# Fitting a minibinder to an AcrR family regulator

A tryptophan, with its broad double ring, was the landmark of this site on an AcrR family transcriptional regulator from Bifidobacterium. Around it lay a mostly helical surface of greasy side chains and a few polar ones. The binder, 78 residues long, met that surface with its third and fourth helices and its C-terminal tail.

Target sequence: MDDQQLDALHKIRVILRYSLTDAGHAKVTRAVEPSLDDPMTFSANMRFWREQLPQMWLQLIDEGAADGSIVTQYPREASQLLALLLNYWLLPHFYPASKAECRHRVQCLATMMEAIGVPLFDDELVELMVNSAIVACESDK

Starting binder: SRVEIASELLEQLRKAVKDNKVDDAIELARIINDIAPFQFHHKIIYALLDLLEKQDSDEDKDRIRAMIKEVAKDKAFI

Backbone model:
Amino acid sequence: MDDQQLDALHKIRVILRYSLTDAGHAKVTRAVEPSLDDPMTFSANMRFWREQLPQMWLQLIDEGAADGSIVTQYPREASQLLALLLNYWLLPHFYPASKAECRHRVQCLATMMEAIGVPLFDDELVELMVNSAIVACESDK
Amino acid sequence: SRVEIASELLEQLRKAVKDNKVDDAIELARIINDIAPFQFHHKIIYALLDLLEKQDSDEDKDRIRAMIKEVAKDKAFI
Repeated sequence: MDDQQLDALHKIRVILRYSLTDAGHAKVTRAVEPSLDDPMTFSANMRFWREQLPQMWLQLIDEGAADGSIVTQYPREASQLLALLLNYWLLPHFYPASKAECRHRVQCLATMMEAIGVPLFDDELVELMVNSAIVACESDK
Repeated sequence: SRVEIASELLEQLRKAVKDNKVDDAIELARIINDIAPFQFHHKIIYALLDLLEKQDSDEDKDRIRAMIKEVAKDKAFI
């Protein structure tokens, strides 16, 4: 895969695929997820998802606006929602779900983002997220 | 650059973990956590989890867990 020839939309998809398939990242996620029950840790993570992570998303979305691959009236809102939804709403620790419920949520996220002009989640990425160890739900216990 | 420095320190962290040097590993993790982009944080935690598995001492385990928790404050889960 050659990132040098990709527009911003497809570059973001590549970044997400790497994040979702990294076995080390999945191991880390499972190990640290229970610490979110500590109020201090939760507050720190919520602050990070609110204040820093949206800035990364906004930079990527602005790159897409510049090259025409992302056309949205809501770049700031999309950035904030991606940071929050990917890290809080889709995390089984906060919202336990069966695999079928998890698939429905990821499809819902894909639909919402497409509706506001950020069609980030194609069918391949949706499947990858639903089958990801990071997003995997406890229904397989 | 900060990325280059963080990458070099991460290699040193991995070596300290391999050599079971708890004090060195915790200090390296702290330094990387302070200077690196947040995308490095899961790599720090991964190394510290490997270190944690090597320890018999409850004191050392608790010190490593505390550093993991500190680094995890700025973790992007996806």

Every structure and every effect on binding described here was computed, and none was measured. Each mutant was made from the best design so far and compared with it.

## 1. Lys73Tyr

Introducing Lys73Tyr into the binder decreased its predicted affinity. Lys73, in helix 4, had rested against target Ala44 and made a backbone hydrogen bond to target Asn45. Tyrosine replaced a flexible, charged chain with a rigid ring, but the mutant could not be placed reliably on the target, so the cause stayed unclear.

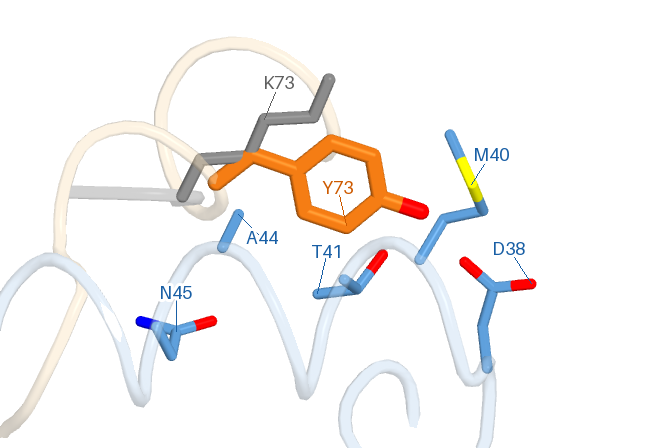
Lys73Tyr laid onto the earlier pose near target Ala44 and Asn45, with the old side chain gray, the new one orange and target residues blue. Each close-up shows one of several predicted models, with close polar atoms joined by dashes; the text goes by what most predictions agree on, which may be fewer bonds.

## 2. Ile78Pro

Ile78Pro was expected to weaken binding. The binder's last residue had nestled among target Leu86, Ile134 and Val135, with a backbone hydrogen bond to Asn87. The mutant's pose was uncertain, but proline restricts the backbone and lacks an amide hydrogen, so it may have upset both kinds of contact.

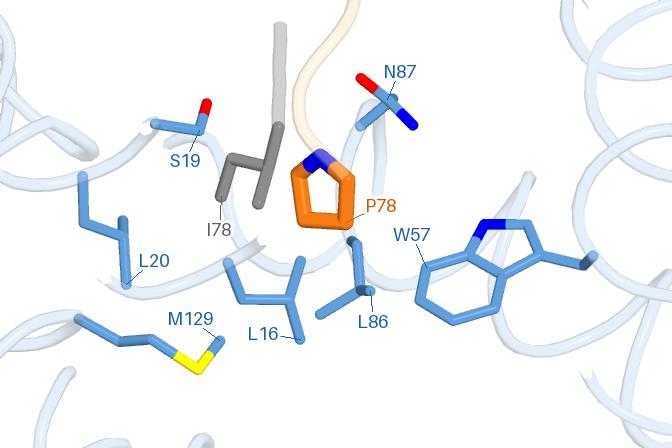
Ile78Pro near target Leu16, Leu86 and Asn87.

## 3. Phe77Thr

The predicted outlook for Phe77Thr was negative. In the tail, Phe77 had filled a pocket formed by target Thr29, Val32, Leu36, Trp49, Asn87 and Leu91. No dependable pose emerged with threonine, which was probably too small and polar to fill the ring's place.

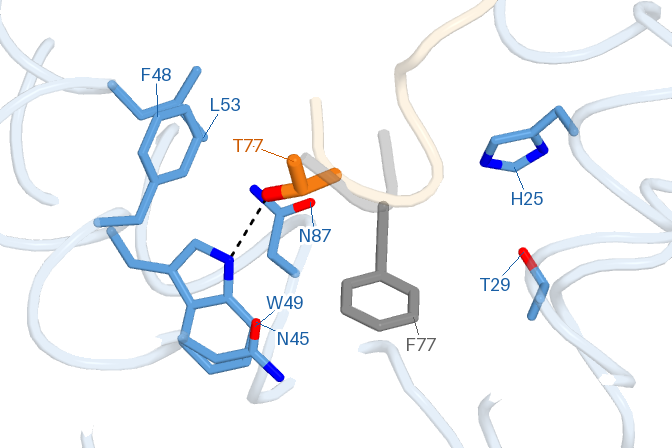
Phe77Thr near target Thr29, Trp49 and Asn87.

## 4. Asp74Tyr

Introducing Asp74Tyr left the predicted affinity about the same, and the edit was not kept. Asp74, at the start of the tail, had lain against target Phe48. A tyrosine could in principle stack on that ring, but the modelled complex was too uncertain to show whether it did.

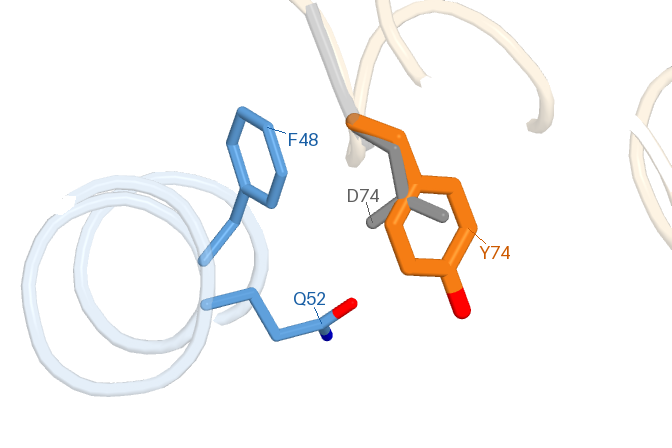
Asp74Tyr beside target Phe48 and Gln52.

## 5. Tyr46Trp

My guess from the modelling was that Tyr46Trp weakened binding. Tyr46, in helix 3, had covered target Gly24, Lys27 and Val28. The mutant's placement was doubtful, though a larger ring may have been hard to accommodate so close to the target helix.

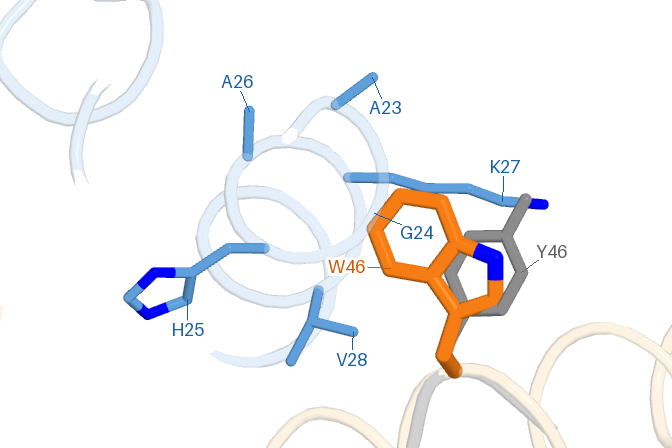
Tyr46Trp laid onto the earlier pose near target Gly24, Lys27 and Val28.

## 6. Ala76Met

For Ala76Met, the computed outlook was unfavorable. The methyl group of Ala76, in the tail, had touched target Leu53. Methionine offered more greasy surface but needed more room, and the mutant found no convincing fit.

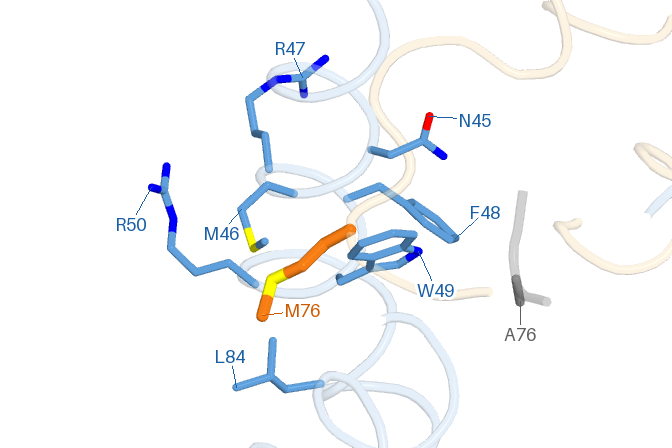
Ala76Met laid onto the earlier pose near target Asn45, Phe48 and Trp49.

## 7. Ala76Leu

Putting Ala76Leu into the binder lowered its predicted affinity. Leucine would ordinarily suit a neighbor like target Leu53, yet no trustworthy arrangement replaced the alanine's contact. Matching chemistry was perhaps of little use without space for it.

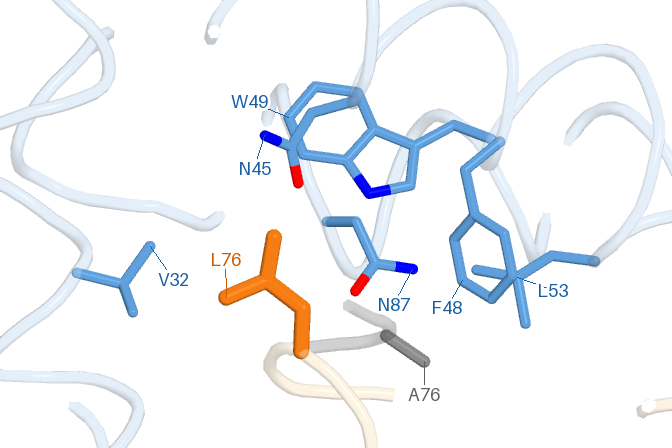
Ala76Leu near target Phe48, Trp49 and Leu53.

## 8. Ala76Val

Ala76Val was predicted to weaken binding, and its pose was unresolved. Valine is only modestly larger than alanine, although it branches next to the backbone. Together with methionine and leucine, it suggested that the space by target Leu53 favored a very small side chain.

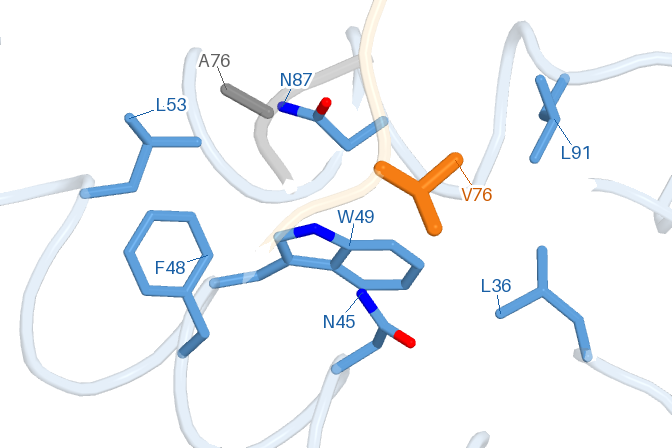
Ala76Val laid onto the earlier pose near target Phe48, Trp49 and Leu53.

## 9. Lys69Leu

The modelled outlook for Lys69Leu was negative. Lys69, in helix 4, had only grazed target Thr41, a contact too slight to explain the result, and the mutant gave no firm pose. Losing a positive charge near target Asp38 may have mattered.

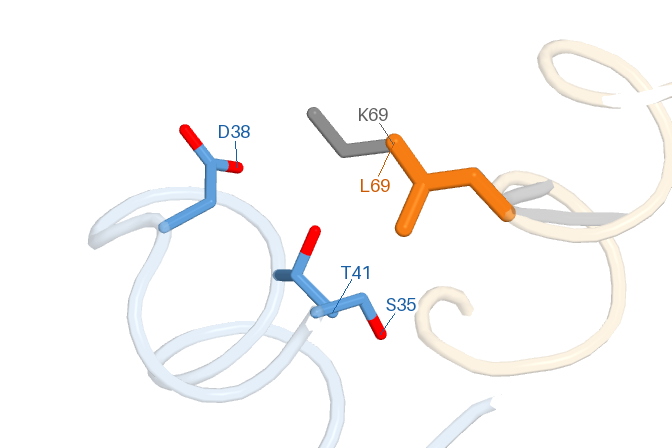
Lys69Leu laid onto the earlier pose near target Ser35, Asp38 and Thr41.

## 10. Leu49Asn

Introducing Leu49Asn reduced the computed affinity. Binder Leu49, in helix 3, had leaned on target Val28 and Ala31. The new interface could not be modelled with confidence, but those nonpolar side chains would have offered asparagine's amide no hydrogen bonds in exchange for the water it shed.

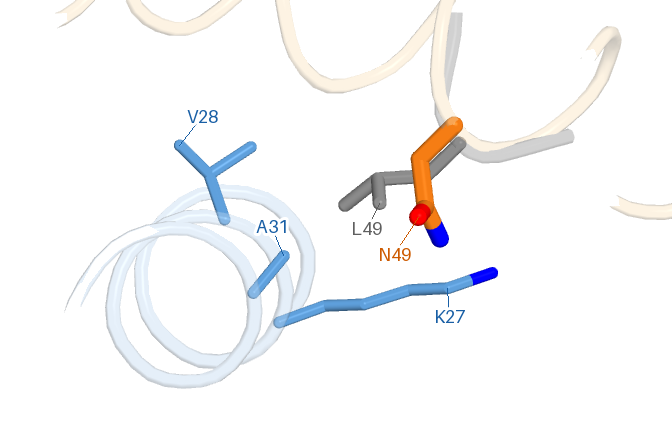
Leu49Asn facing target Lys27, Val28 and Ala31.

## 11. Lys75Arg

My reading of the prediction was that Lys75Arg weakened binding. Lys75, in the tail, had reached past target Val28 and Val32 to hydrogen-bond with His25 and Thr29, while its backbone bonded to Trp49. Arginine kept the charge, but the mutant's placement was unreliable. Its broad charged tip may have suited this partly greasy recess poorly.

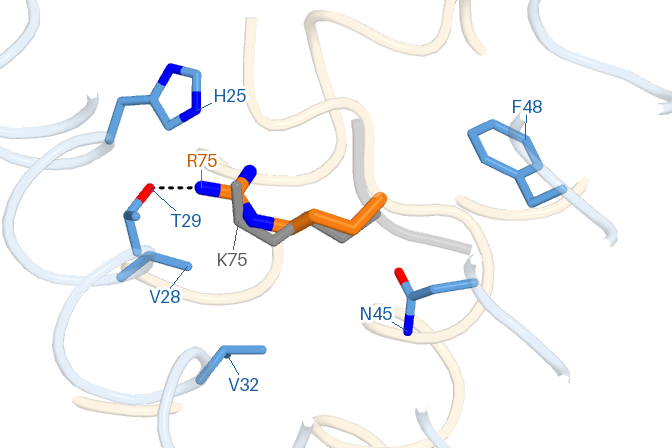
Lys75Arg among target His25, Val28, Thr29 and Val32.

## 12. Lys73Leu

The outlook for Lys73Leu was predicted to be negative. Leucine might have seemed a natural partner for target Ala44, which the lysine had touched, but no credible pose resulted. As with tyrosine, the contacts did not explain the loss.

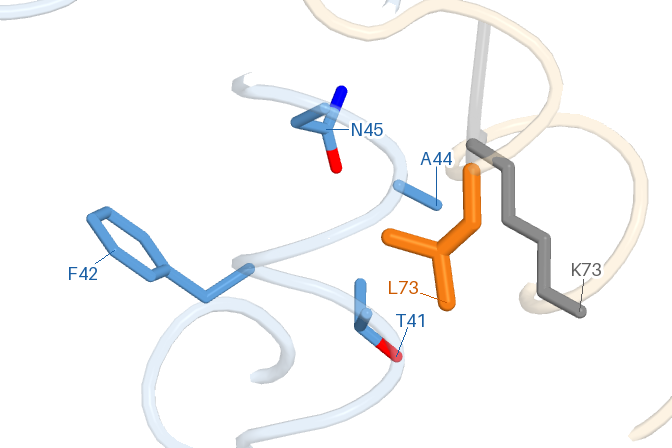
Lys73Leu laid onto the earlier pose near target Thr41, Ala44 and Asn45.

## 13. Phe38Leu

Bringing Phe38Leu into the binder decreased its modelled affinity. Phe38, in helix 3, had sat against target Phe48, Leu53 and Met56. The mutant's geometry was uncertain, but leucine preserved the greasy character, so the ring's size or flat shape was probably what counted.

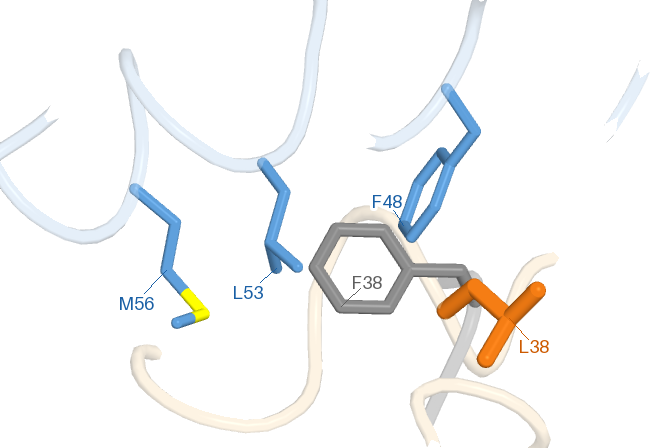
Phe38Leu facing target Phe48, Leu53 and Met56.

## 14. Gln39Val

Gln39Val was expected to make binding weaker. Gln39 had merely brushed target Met56, and without a reliable pose for the mutant the contacts offered little explanation. Valine is a poorer helix former than glutamine and may have unsettled helix 3.

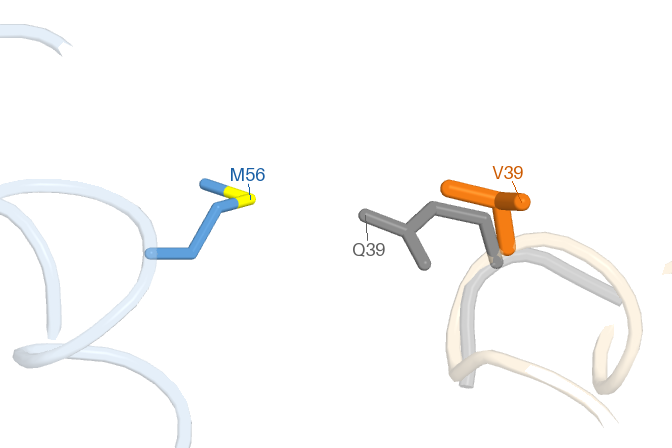
Gln39Val laid onto the earlier pose beside target Met56.

## 15. Tyr46Glu

The predicted outlook for Tyr46Glu was positive, and this mutant became the best design so far. Tyrosine had touched target Gly24, Lys27 and Val28, whereas glutamate touched only Gly24. Its negative charge may have complemented nearby Lys27, although no salt bridge appeared between them. Given the result with tryptophan, relief from bulk was another plausible reason.

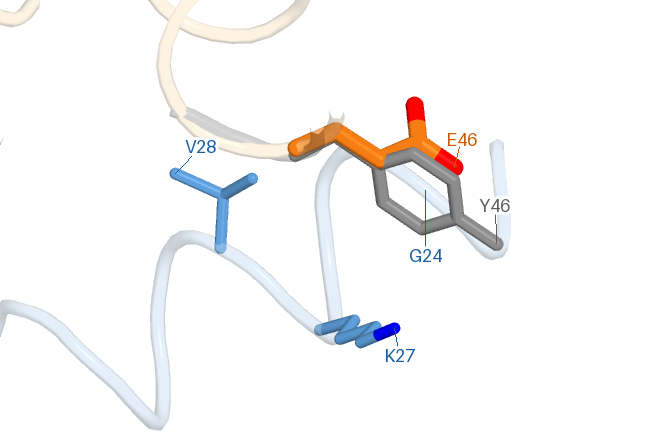
Tyr46Glu near target Gly24, Lys27 and Val28.

## 16. Lys75Leu

Introducing Lys75Leu into the Glu46 design greatly increased its predicted affinity, and both edits were carried forward. Leucine kept the backbone hydrogen bond to target Trp49, but gave up the lysine's hydrogen bonds to His25 and Thr29 and its packing against Val28, Thr29 and Val32.

The surrounding contacts shifted too. Binder His42 and the backbone of Phe77 each gained a hydrogen bond to target His25. Meanwhile, binder Lys73 lost its backbone bond to target Asn45, and Ile78 lost touch with target Val135.

Since arginine had also fared worse than lysine, one reading was that a long, charged side chain was costly in this recess. Removing it may have spared the cost of burying a charge and freed His25 for other partners.

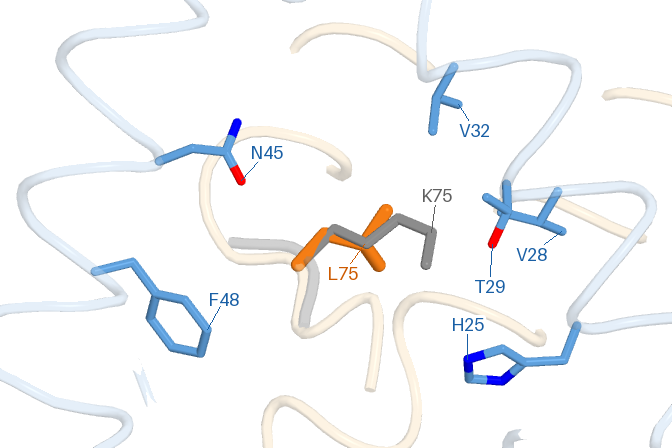
Lys75Leu among target His25, Val28, Thr29 and Val32.

## 17. Glu53Asp

My guess from the computed result was that Glu53Asp left binding essentially unchanged, and the edit was not retained. Both acids, in helix 3, made only glancing contact with target Lys27. Shortening a peripheral side chain while keeping its charge apparently mattered little.

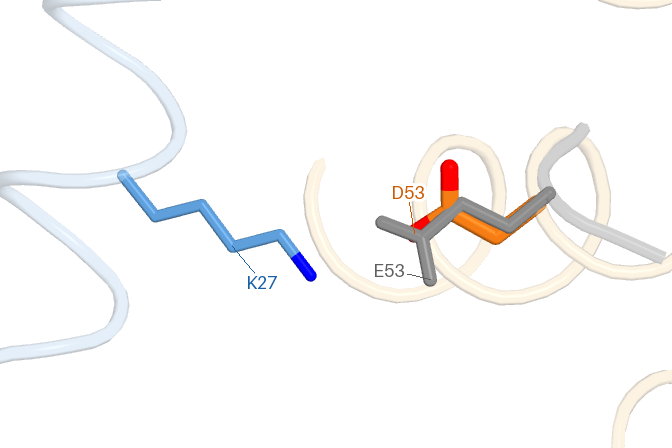
Glu53Asp beside target Lys27.

## 18. Lys73Phe

The predicted outlook for Lys73Phe was neutral, so lysine stayed. The ring extended the contact from target Ala44 to Met40 and Thr41, but the added surface brought no clear benefit. Tyrosine and leucine had been tried in the starting design, so their poorer results could have reflected either the side chain or the background.

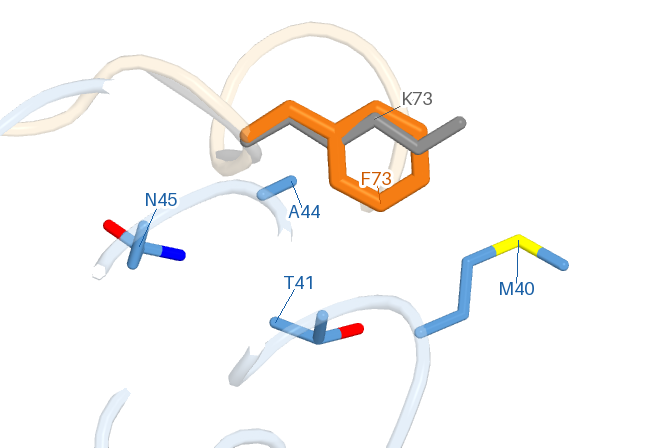
Lys73Phe against target Met40, Thr41 and Ala44.

## The final design

The best design overall carried Tyr46Glu and Lys75Leu. It was predicted to bind far better than the starting design, and its interface was modelled with confidence.

Final binder: SRVEIASELLEQLRKAVKDNKVDDAIELARIINDIAPFQFHHKIIEALLDLLEKQDSDEDKDRIRAMIKEVAKDLAFI

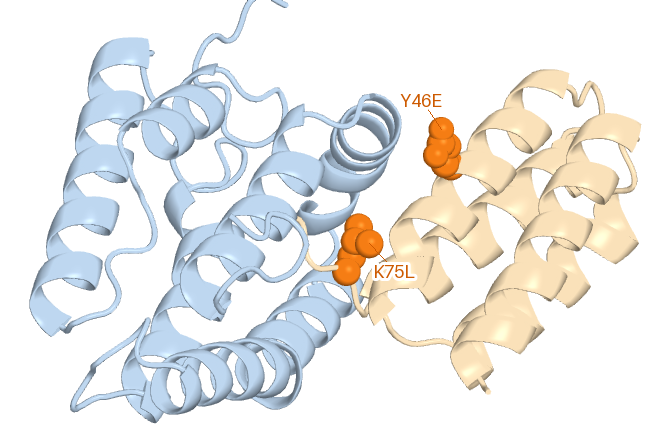
The whole final complex, with the target pale blue, the binder pale orange and the side chains changed from the start shown as orange spheres.

## What this target wanted from a binder

The predictions favored a closely fitted tail. Its aromatic Phe77 filled the pocket by target Trp49, its greasy Ile78 met target Leu86 and Ile134, and its backbone bonded to target His25, Trp49 and Asn87. Binder position 76 did best as a small alanine, and position 75 as an uncharged leucine.

In the binder's helices, the predictions favored a ring at 38 against target Phe48, Leu53 and Met56, a nonpolar side chain at 49, and glutamate over an aromatic at 46. Lysine was worth keeping at 69, where it formed a salt bridge with target Asp38 in the final model. Binder His42, Ile45, Asp50 and Ala72 also supported the interface, with Asp50 paired to target Lys27, though none was varied.

The changes to avoid, by these predictions, were extra bulk at binder positions 46 and 76, a positive charge at 75, smaller or polar replacements at 38, 49 and 77, valine at 39 and proline at 78. None of the substitutions at 53, 73 or 74 offered a predicted gain. The edits that helped both reduced their own side chain's contacts, so fit and charge appeared to matter more than the amount of surface touched.